The starting design was a 74-residue minibinder that laid three strands and nearby loops against its target, a Rieske-like 2Fe-2S protein from Cohnella.

Target: MSEELYPIDLGPVIQYEILPAEITAEDSPYWLVRSAEGVYRLLLAVCPHAGGDIRPHEDIFYCPLHFWTFHGETGACLTLSDRRLAYRQVIERNGRLYAAAKFD

Starting design: PINYSDYYEAYIEDGELYVYDKRTGKTIKVEDADNVLDGDVFIAAAAPSPDEDKAYVFIRDKNGEIQIIEVEIQ

Co-folded model of the target and the binder:
Amino acid sequence: MSEELYPIDLGPVIQYEILPAEITAEDSPYWLVRSAEGVYRLLLAVCPHAGGDIRPHEDIFYCPLHFWTFHGETGACLTLSDRRLAYRQVIERNGRLYAAAKFD
Amino acid sequence: PINYSDYYEAYIEDGELYVYDKRTGKTIKVEDADNVLDGDVFIAAAAPSPDEDKAYVFIRDKNGEIQIIEVEIQ
């Protein structure tokens, strides 16, 4: 895997003992999450509806403006089936996490 | 702006909290919600959990703070 595809260094994996973790990268807010399968994602912490700040609660995220609600591992919207949070893919290399340059 | 969900509608009737399940047509009375329903409160939304074993009901309480109630789904 190339540094060109995953240029955003999130630091050592060991610093993320507690998830979800709030991260600012490239002047944008994110939530770092990990699925039960061990897959990390960097979820954009901005609601796609009206730009509210996404807040964690148990196994979900929610927007306090209109309460769009998102899956805590994937960022898929739980209230509207065709919506989701934008996210960056995350890989682990040599004990560090790196996020993709591109959104999915 | 409308607080929309494909799955649930939450409402207050006679001081009691209810959740209507749009997919089954069944209504659940939420027990022990009195602490949250004190004063002028607003039901903001209801959403399924990822595993669909519960619903989260979002309420703005009398102080404007967001309260979240977990409701078991049968």

The binder's Ala44, Ala45, Phe58 and Ile66 gathered around the target's Phe67, while its Pro50 and Tyr56 met the target near Asp59 and Ile60. All structures and binding outcomes here were computed, not measured.

## Candidate 1: positions 50 and 70

With proline 50 to glycine and glutamate 70 to alanine, predicted binding held steady. Pro50 had packed against target Asp59, Ile60, His71 and Leu78; glycine made only a backbone hydrogen bond to Asp59. Ala70 removed a negative charge near target Glu58, and binder Lys54 gained salt bridges to Glu58 and Asp59. Better electrostatics may have offset lost packing, and the start remained the working design.

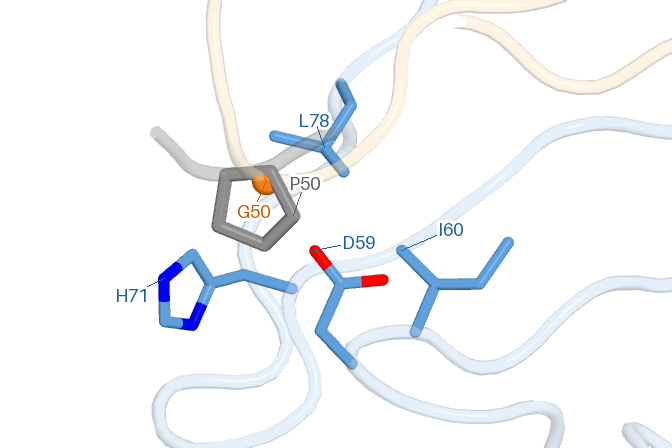
Proline 50 to glycine near target Asp59, Ile60, His71 and Leu78, with the old side chain gray, the new orange and the target blue. Each close-up shows one of several predicted models, with close polar atoms joined by dashes; the description keeps to bonds found in a majority of the models.

## Candidate 2: positions 47, 56 and 66

Under alanine 47 to arginine, tyrosine 56 to leucine and isoleucine 66 to leucine, the modelled interaction was strongly disfavoured. Arg47 hydrogen-bonded to the target backbone, but the pose shifted. Leu56 kept only target Ile60, losing tyrosine's packing on His57 and Glu58 and its hydrogen bond to Asp59, a plausible cost. None was kept.

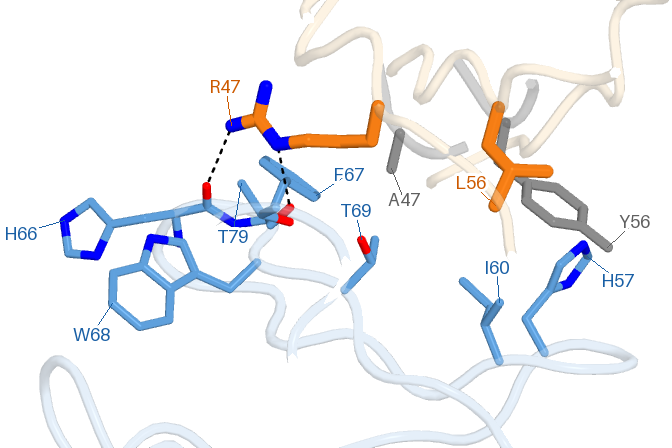
Alanine 47 to arginine and tyrosine 56 to leucine, with target His57, Ile60, Phe67 and Thr69.

## Candidate 3: positions 1 and 47

Upon replacing proline 1 with glutamine and alanine 47 with glutamine, the complex was predicted to form more readily. Ala47 had simply rested on target Thr69. The longer, polar Gln47 also reached Thr79 and hydrogen-bonded to the backbone of Phe67. Gln1 made no lasting contact, so position 47 seemed the likelier contributor. Both entered the working design.

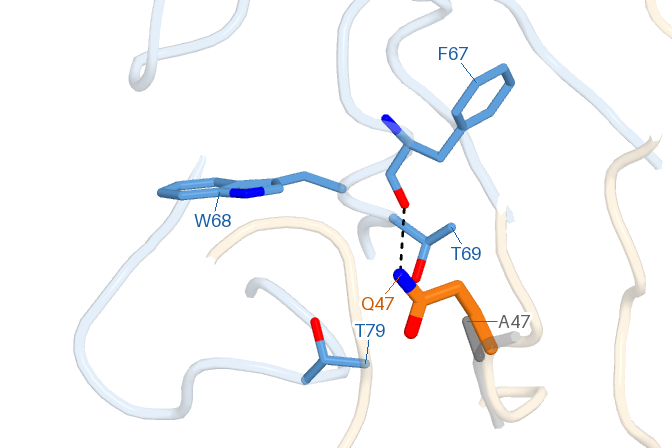
Alanine 47 to glutamine beside target Phe67, Thr69 and Thr79.

## Candidate 4: positions 3, 45 and 54

Introducing asparagine 3 to serine, alanine 45 to tyrosine and lysine 54 to leucine gave much looser predicted binding. Ser3 gave up packing on target His66, and Leu54 removed a positive charge near Asp59. Tyr45 still met target Phe67, but binder Ala44 no longer did, perhaps displaced by the bulky ring. The candidate was dropped.

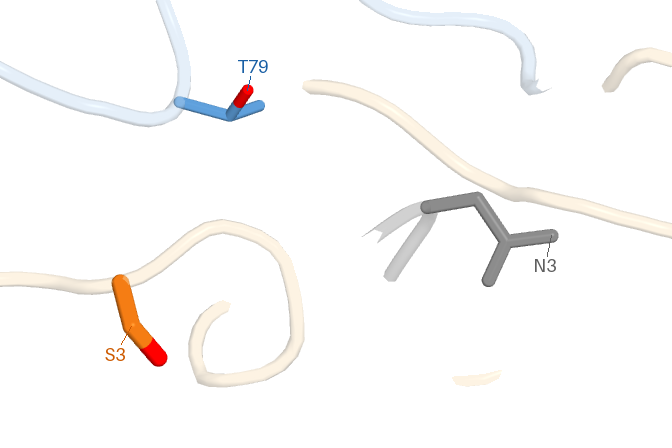
Asparagine 3 to serine near target Thr79, with the old binder laid onto the new pose.

## Candidate 5: positions 3, 58 and 66

With asparagine 3 to glutamine, phenylalanine 58 to methionine and isoleucine 66 to asparagine, the computed interaction was disfavoured. Gln3 hydrogen-bonded to target His66 and Trp68. However, Met58 lost target Tyr62 and Thr69, and polar Asn66 left Tyr62 and Phe67. Thinner cover over these aromatic rings probably outweighed the new bonds, and the working design stood.

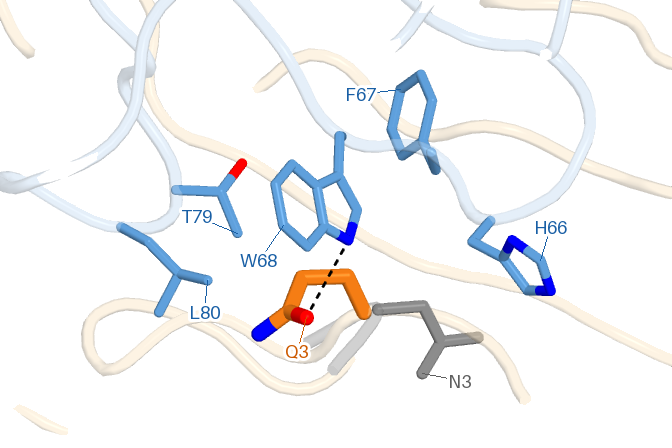
Asparagine 3 to glutamine near target His66 and Trp68.

## Candidate 6: positions 7 and 56

After tyrosine 7 to alanine and tyrosine 56 to arginine, the modelled complex formed far less readily. Tyr7 had only grazed target Leu78. Arg56 made salt bridges to target Glu58 and Asp59, yet lost the ring's packing on Ile60, as did binder Pro50. Charge pairing apparently could not substitute for that fit. Neither was kept.

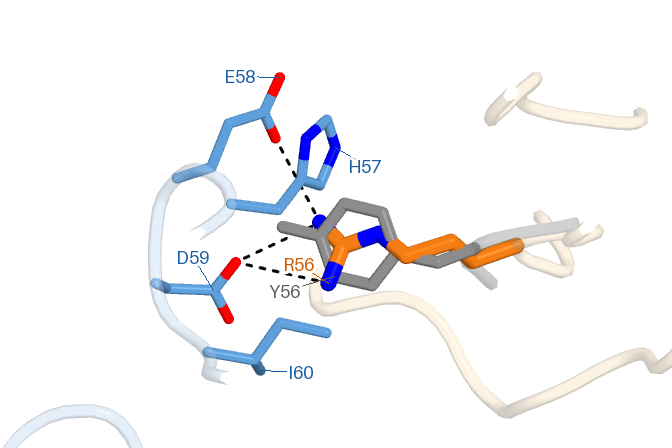
Tyrosine 56 to arginine among target His57, Glu58, Asp59 and Ile60.

## Candidate 7: positions 47, 48 and 58

Glutamine 47 to leucine, proline 48 to tryptophan and phenylalanine 58 to tyrosine loosened predicted binding sharply. No reliable pose emerged, so contacts could not explain the loss. Chemically, leucine could not repeat Gln47's hydrogen bond, and the other replacements added bulk at the interface. All were discarded.

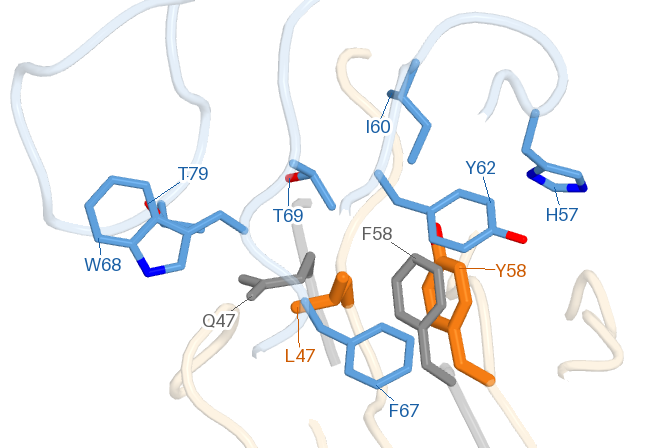
Phenylalanine 58 to tyrosine and glutamine 47 to leucine near target Tyr62, Phe67 and Thr69.

## Candidate 8: positions 44, 47 and 54

Under alanine 44 to leucine, glutamine 47 to glutamate and lysine 54 to arginine, the predicted interaction was favoured. Leu44 offered target Phe67 a larger hydrophobic partner. Glu47 traded a backbone hydrogen bond for bonds to target Thr69 and Thr79. Arg54 formed a salt bridge with target Asp59, which lysine had only brushed. All three joined the working design, sharing the credit.

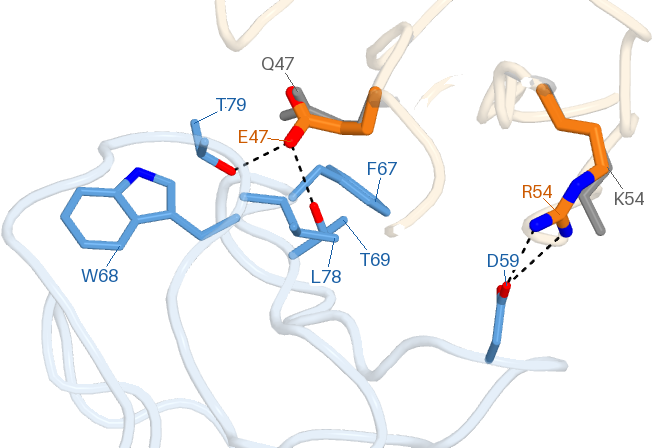
Glutamine 47 to glutamate and lysine 54 to arginine, with target Asp59, Thr69 and Thr79.

## Candidate 9: positions 58 and 70

Upon replacing phenylalanine 58 with valine and glutamate 70 with leucine, the complex was expected to form far less readily. The model settled on no trustworthy arrangement. Valine was plausibly too short to span target Tyr62, Phe67 and Thr69 as the ring had, though Leu70 could also have contributed. Neither was retained.

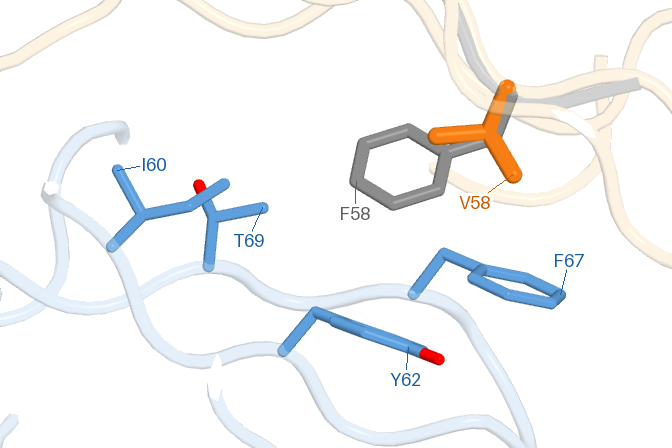
Phenylalanine 58 to valine near target Tyr62, Phe67 and Thr69.

## Candidate 10: positions 27, 47 and 72

With threonine 27 to isoleucine, glutamate 47 to glutamine and glutamate 72 to proline, predicted binding stayed level. Positions 27 and 72 had no stable target contact before or after. Gln47 exchanged the bonds to the target threonines for one to Phe67's backbone, apparently an even trade. The working design was unchanged.

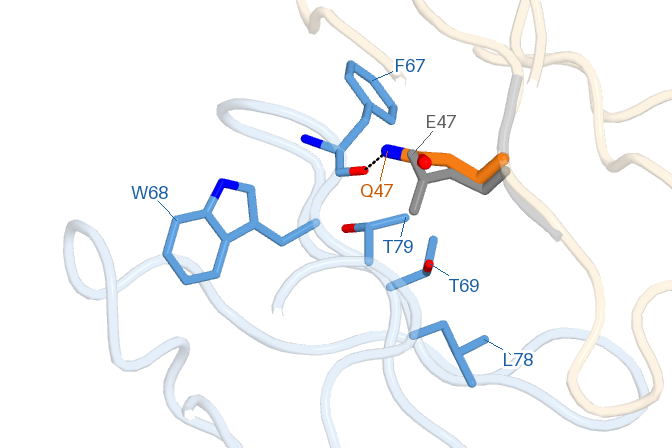
Glutamate 47 to glutamine beside target Phe67, Thr69 and Thr79.

## Candidate 11: positions 3 and 47

Under asparagine 3 to histidine and glutamate 47 to glutamine, the modelled interaction was essentially unaffected. Asn3 had hydrogen-bonded to the backbone of target His66 and Phe67. His3 instead bonded to Thr79 and lay against Trp68 and Leu80, suggesting this loop had alternative footholds. Gln47 behaved as before, and neither was adopted.

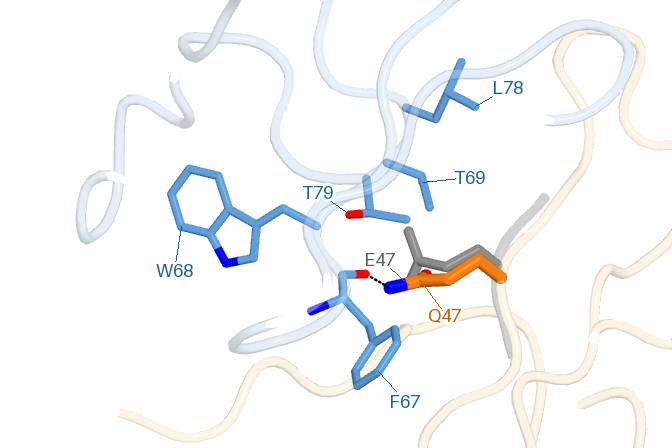
Glutamate 47 to glutamine with target Phe67, Trp68, Thr69 and Thr79.

## Candidate 12: positions 2 and 47

After isoleucine 2 to phenylalanine and glutamate 47 to glutamine, the predicted complex formed about as readily. Ile2 had packed on target His66, whereas Phe2 only skimmed His66 and Trp68. Gln47 again bonded to target Phe67's backbone, reinforcing the impression that this position needed no charge. The working design stayed.

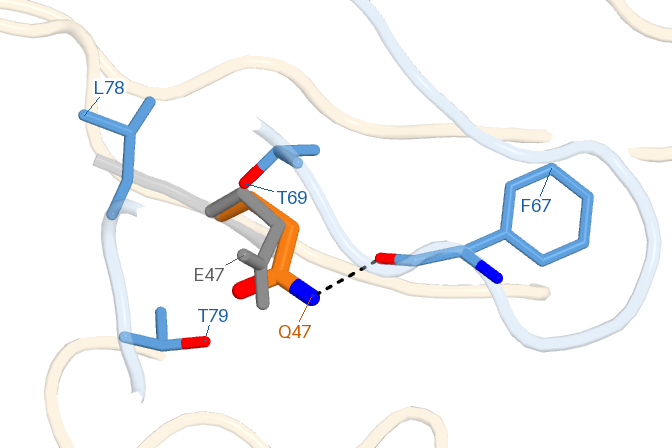
Glutamate 47 to glutamine near target Phe67, Thr69 and Leu78.

## Candidate 13: positions 2 and 50

Introducing isoleucine 2 to leucine and proline 50 to arginine gave far looser computed binding. Leu2 only brushed target His66. Arg50 gained a salt bridge to target Glu73 but abandoned Ile60 and Leu78, and binder Glu47 lost both threonine bonds. Since glycine had been tolerated here, arginine's bulk or charge was a likelier problem than proline's absence. Both were dropped.

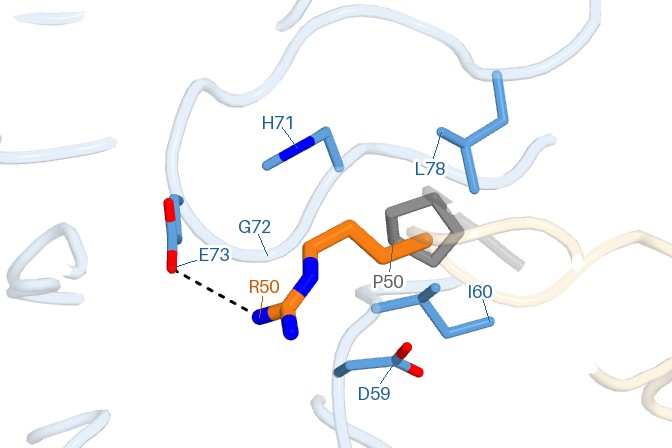
Proline 50 to arginine among target Asp59, Ile60, His71, Glu73 and Leu78.

## Candidate 14: positions 45 and 54

With alanine 45 to serine and arginine 54 to alanine, the predicted interaction was heavily disfavoured. Polar Ser45 scarcely met target Phe67, where alanine had packed, and Ala54 lost the salt bridge to target Asp59. Either could have mattered, and neither was kept.

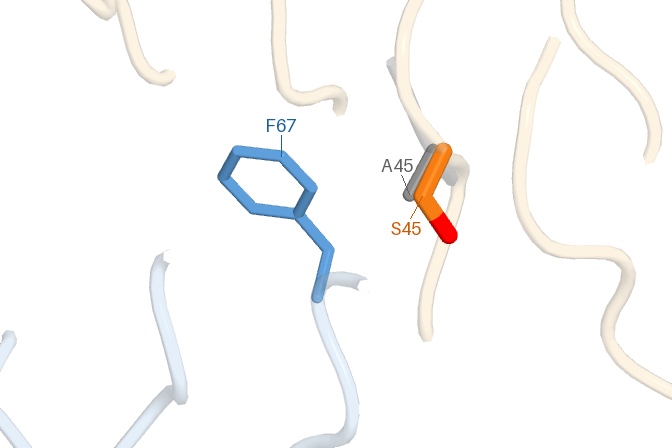
Alanine 45 to serine beside target Phe67.

## Candidate 15: positions 3, 45 and 47

Upon replacing asparagine 3 with tyrosine, alanine 45 with phenylalanine and glutamate 47 with tyrosine, the modelled complex formed much less readily. Tyr3 lost asparagine's hydrogen bonds. Phe45 added contact with target Thr79, and Tyr47 bonded to Leu78's backbone, but Tyr47 and binder Phe58 both left target Thr69. The added rings may have crowded this patch. The candidate was set aside.

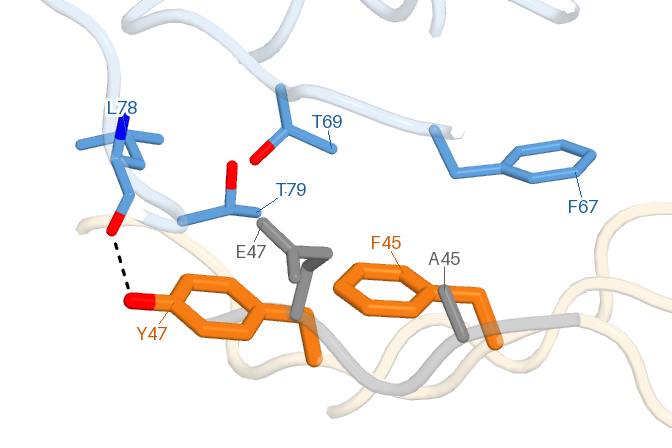
Glutamate 47 to tyrosine and alanine 45 to phenylalanine near target Phe67, Thr69, Leu78 and Thr79.

## Candidate 16: positions 49 and 56

Serine 49 to alanine and tyrosine 56 to phenylalanine gave looser predicted binding. Position 49 was marginal either way. Phe56 kept target His57 and Ile60 but lost Glu58 and the hydrogen bond to Asp59, suggesting that tyrosine's hydroxyl was useful. Neither was carried forward.

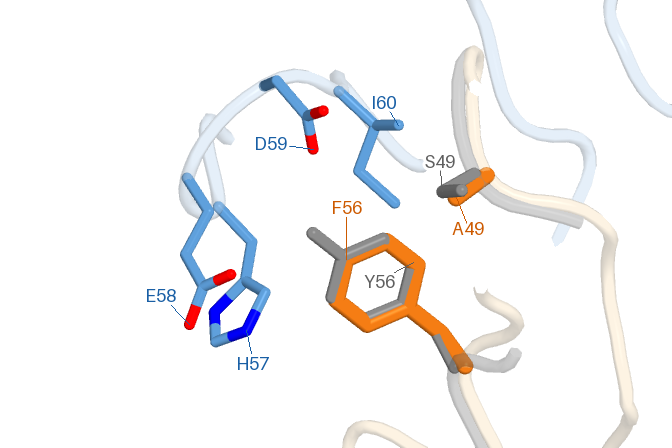
Tyrosine 56 to phenylalanine and serine 49 to alanine near target His57, Glu58, Asp59 and Ile60.

## What the target wanted

Candidate 8 was the best overall, with a confidently predicted interface. It differed from the start by Gln1, Leu44, Glu47 and Arg54.

Final design: QINYSDYYEAYIEDGELYVYDKRTGKTIKVEDADNVLDGDVFILAAEPSPDEDRAYVFIRDKNGEIQIIEVEIQ

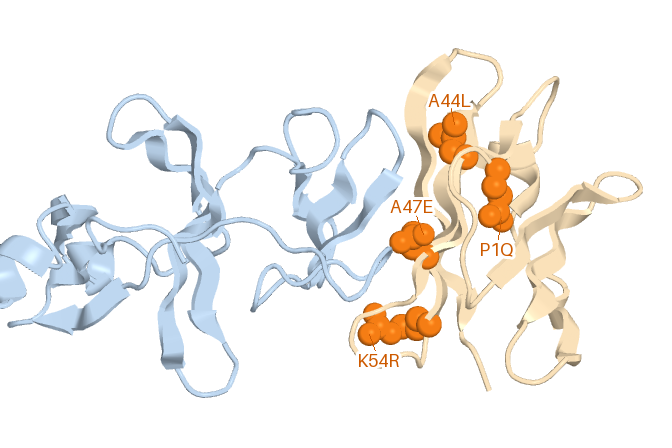
The final complex, with the target pale blue, the binder pale orange and side chains that differ from the start as orange spheres.

Although every candidate combined replacements, the predictions favoured a consistent pattern. The target's Tyr62 and Phe67 suited hydrophobic cover from binder Leu44, a small Ala45, the ring of Phe58, Ile66 and Ile68. Near target Thr69, binder position 47 did best with a hydrogen-bonding glutamate or glutamine. The acidic edge at target Glu58 and Asp59 suited a positive residue at binder position 54, tyrosine at 56 and something compact at 50.

The predictions argued against aromatic or polar residues at binder position 45, against replacing Tyr56 or Phe58, and against arginine at 50 or 56, where new salt bridges came at the expense of packing.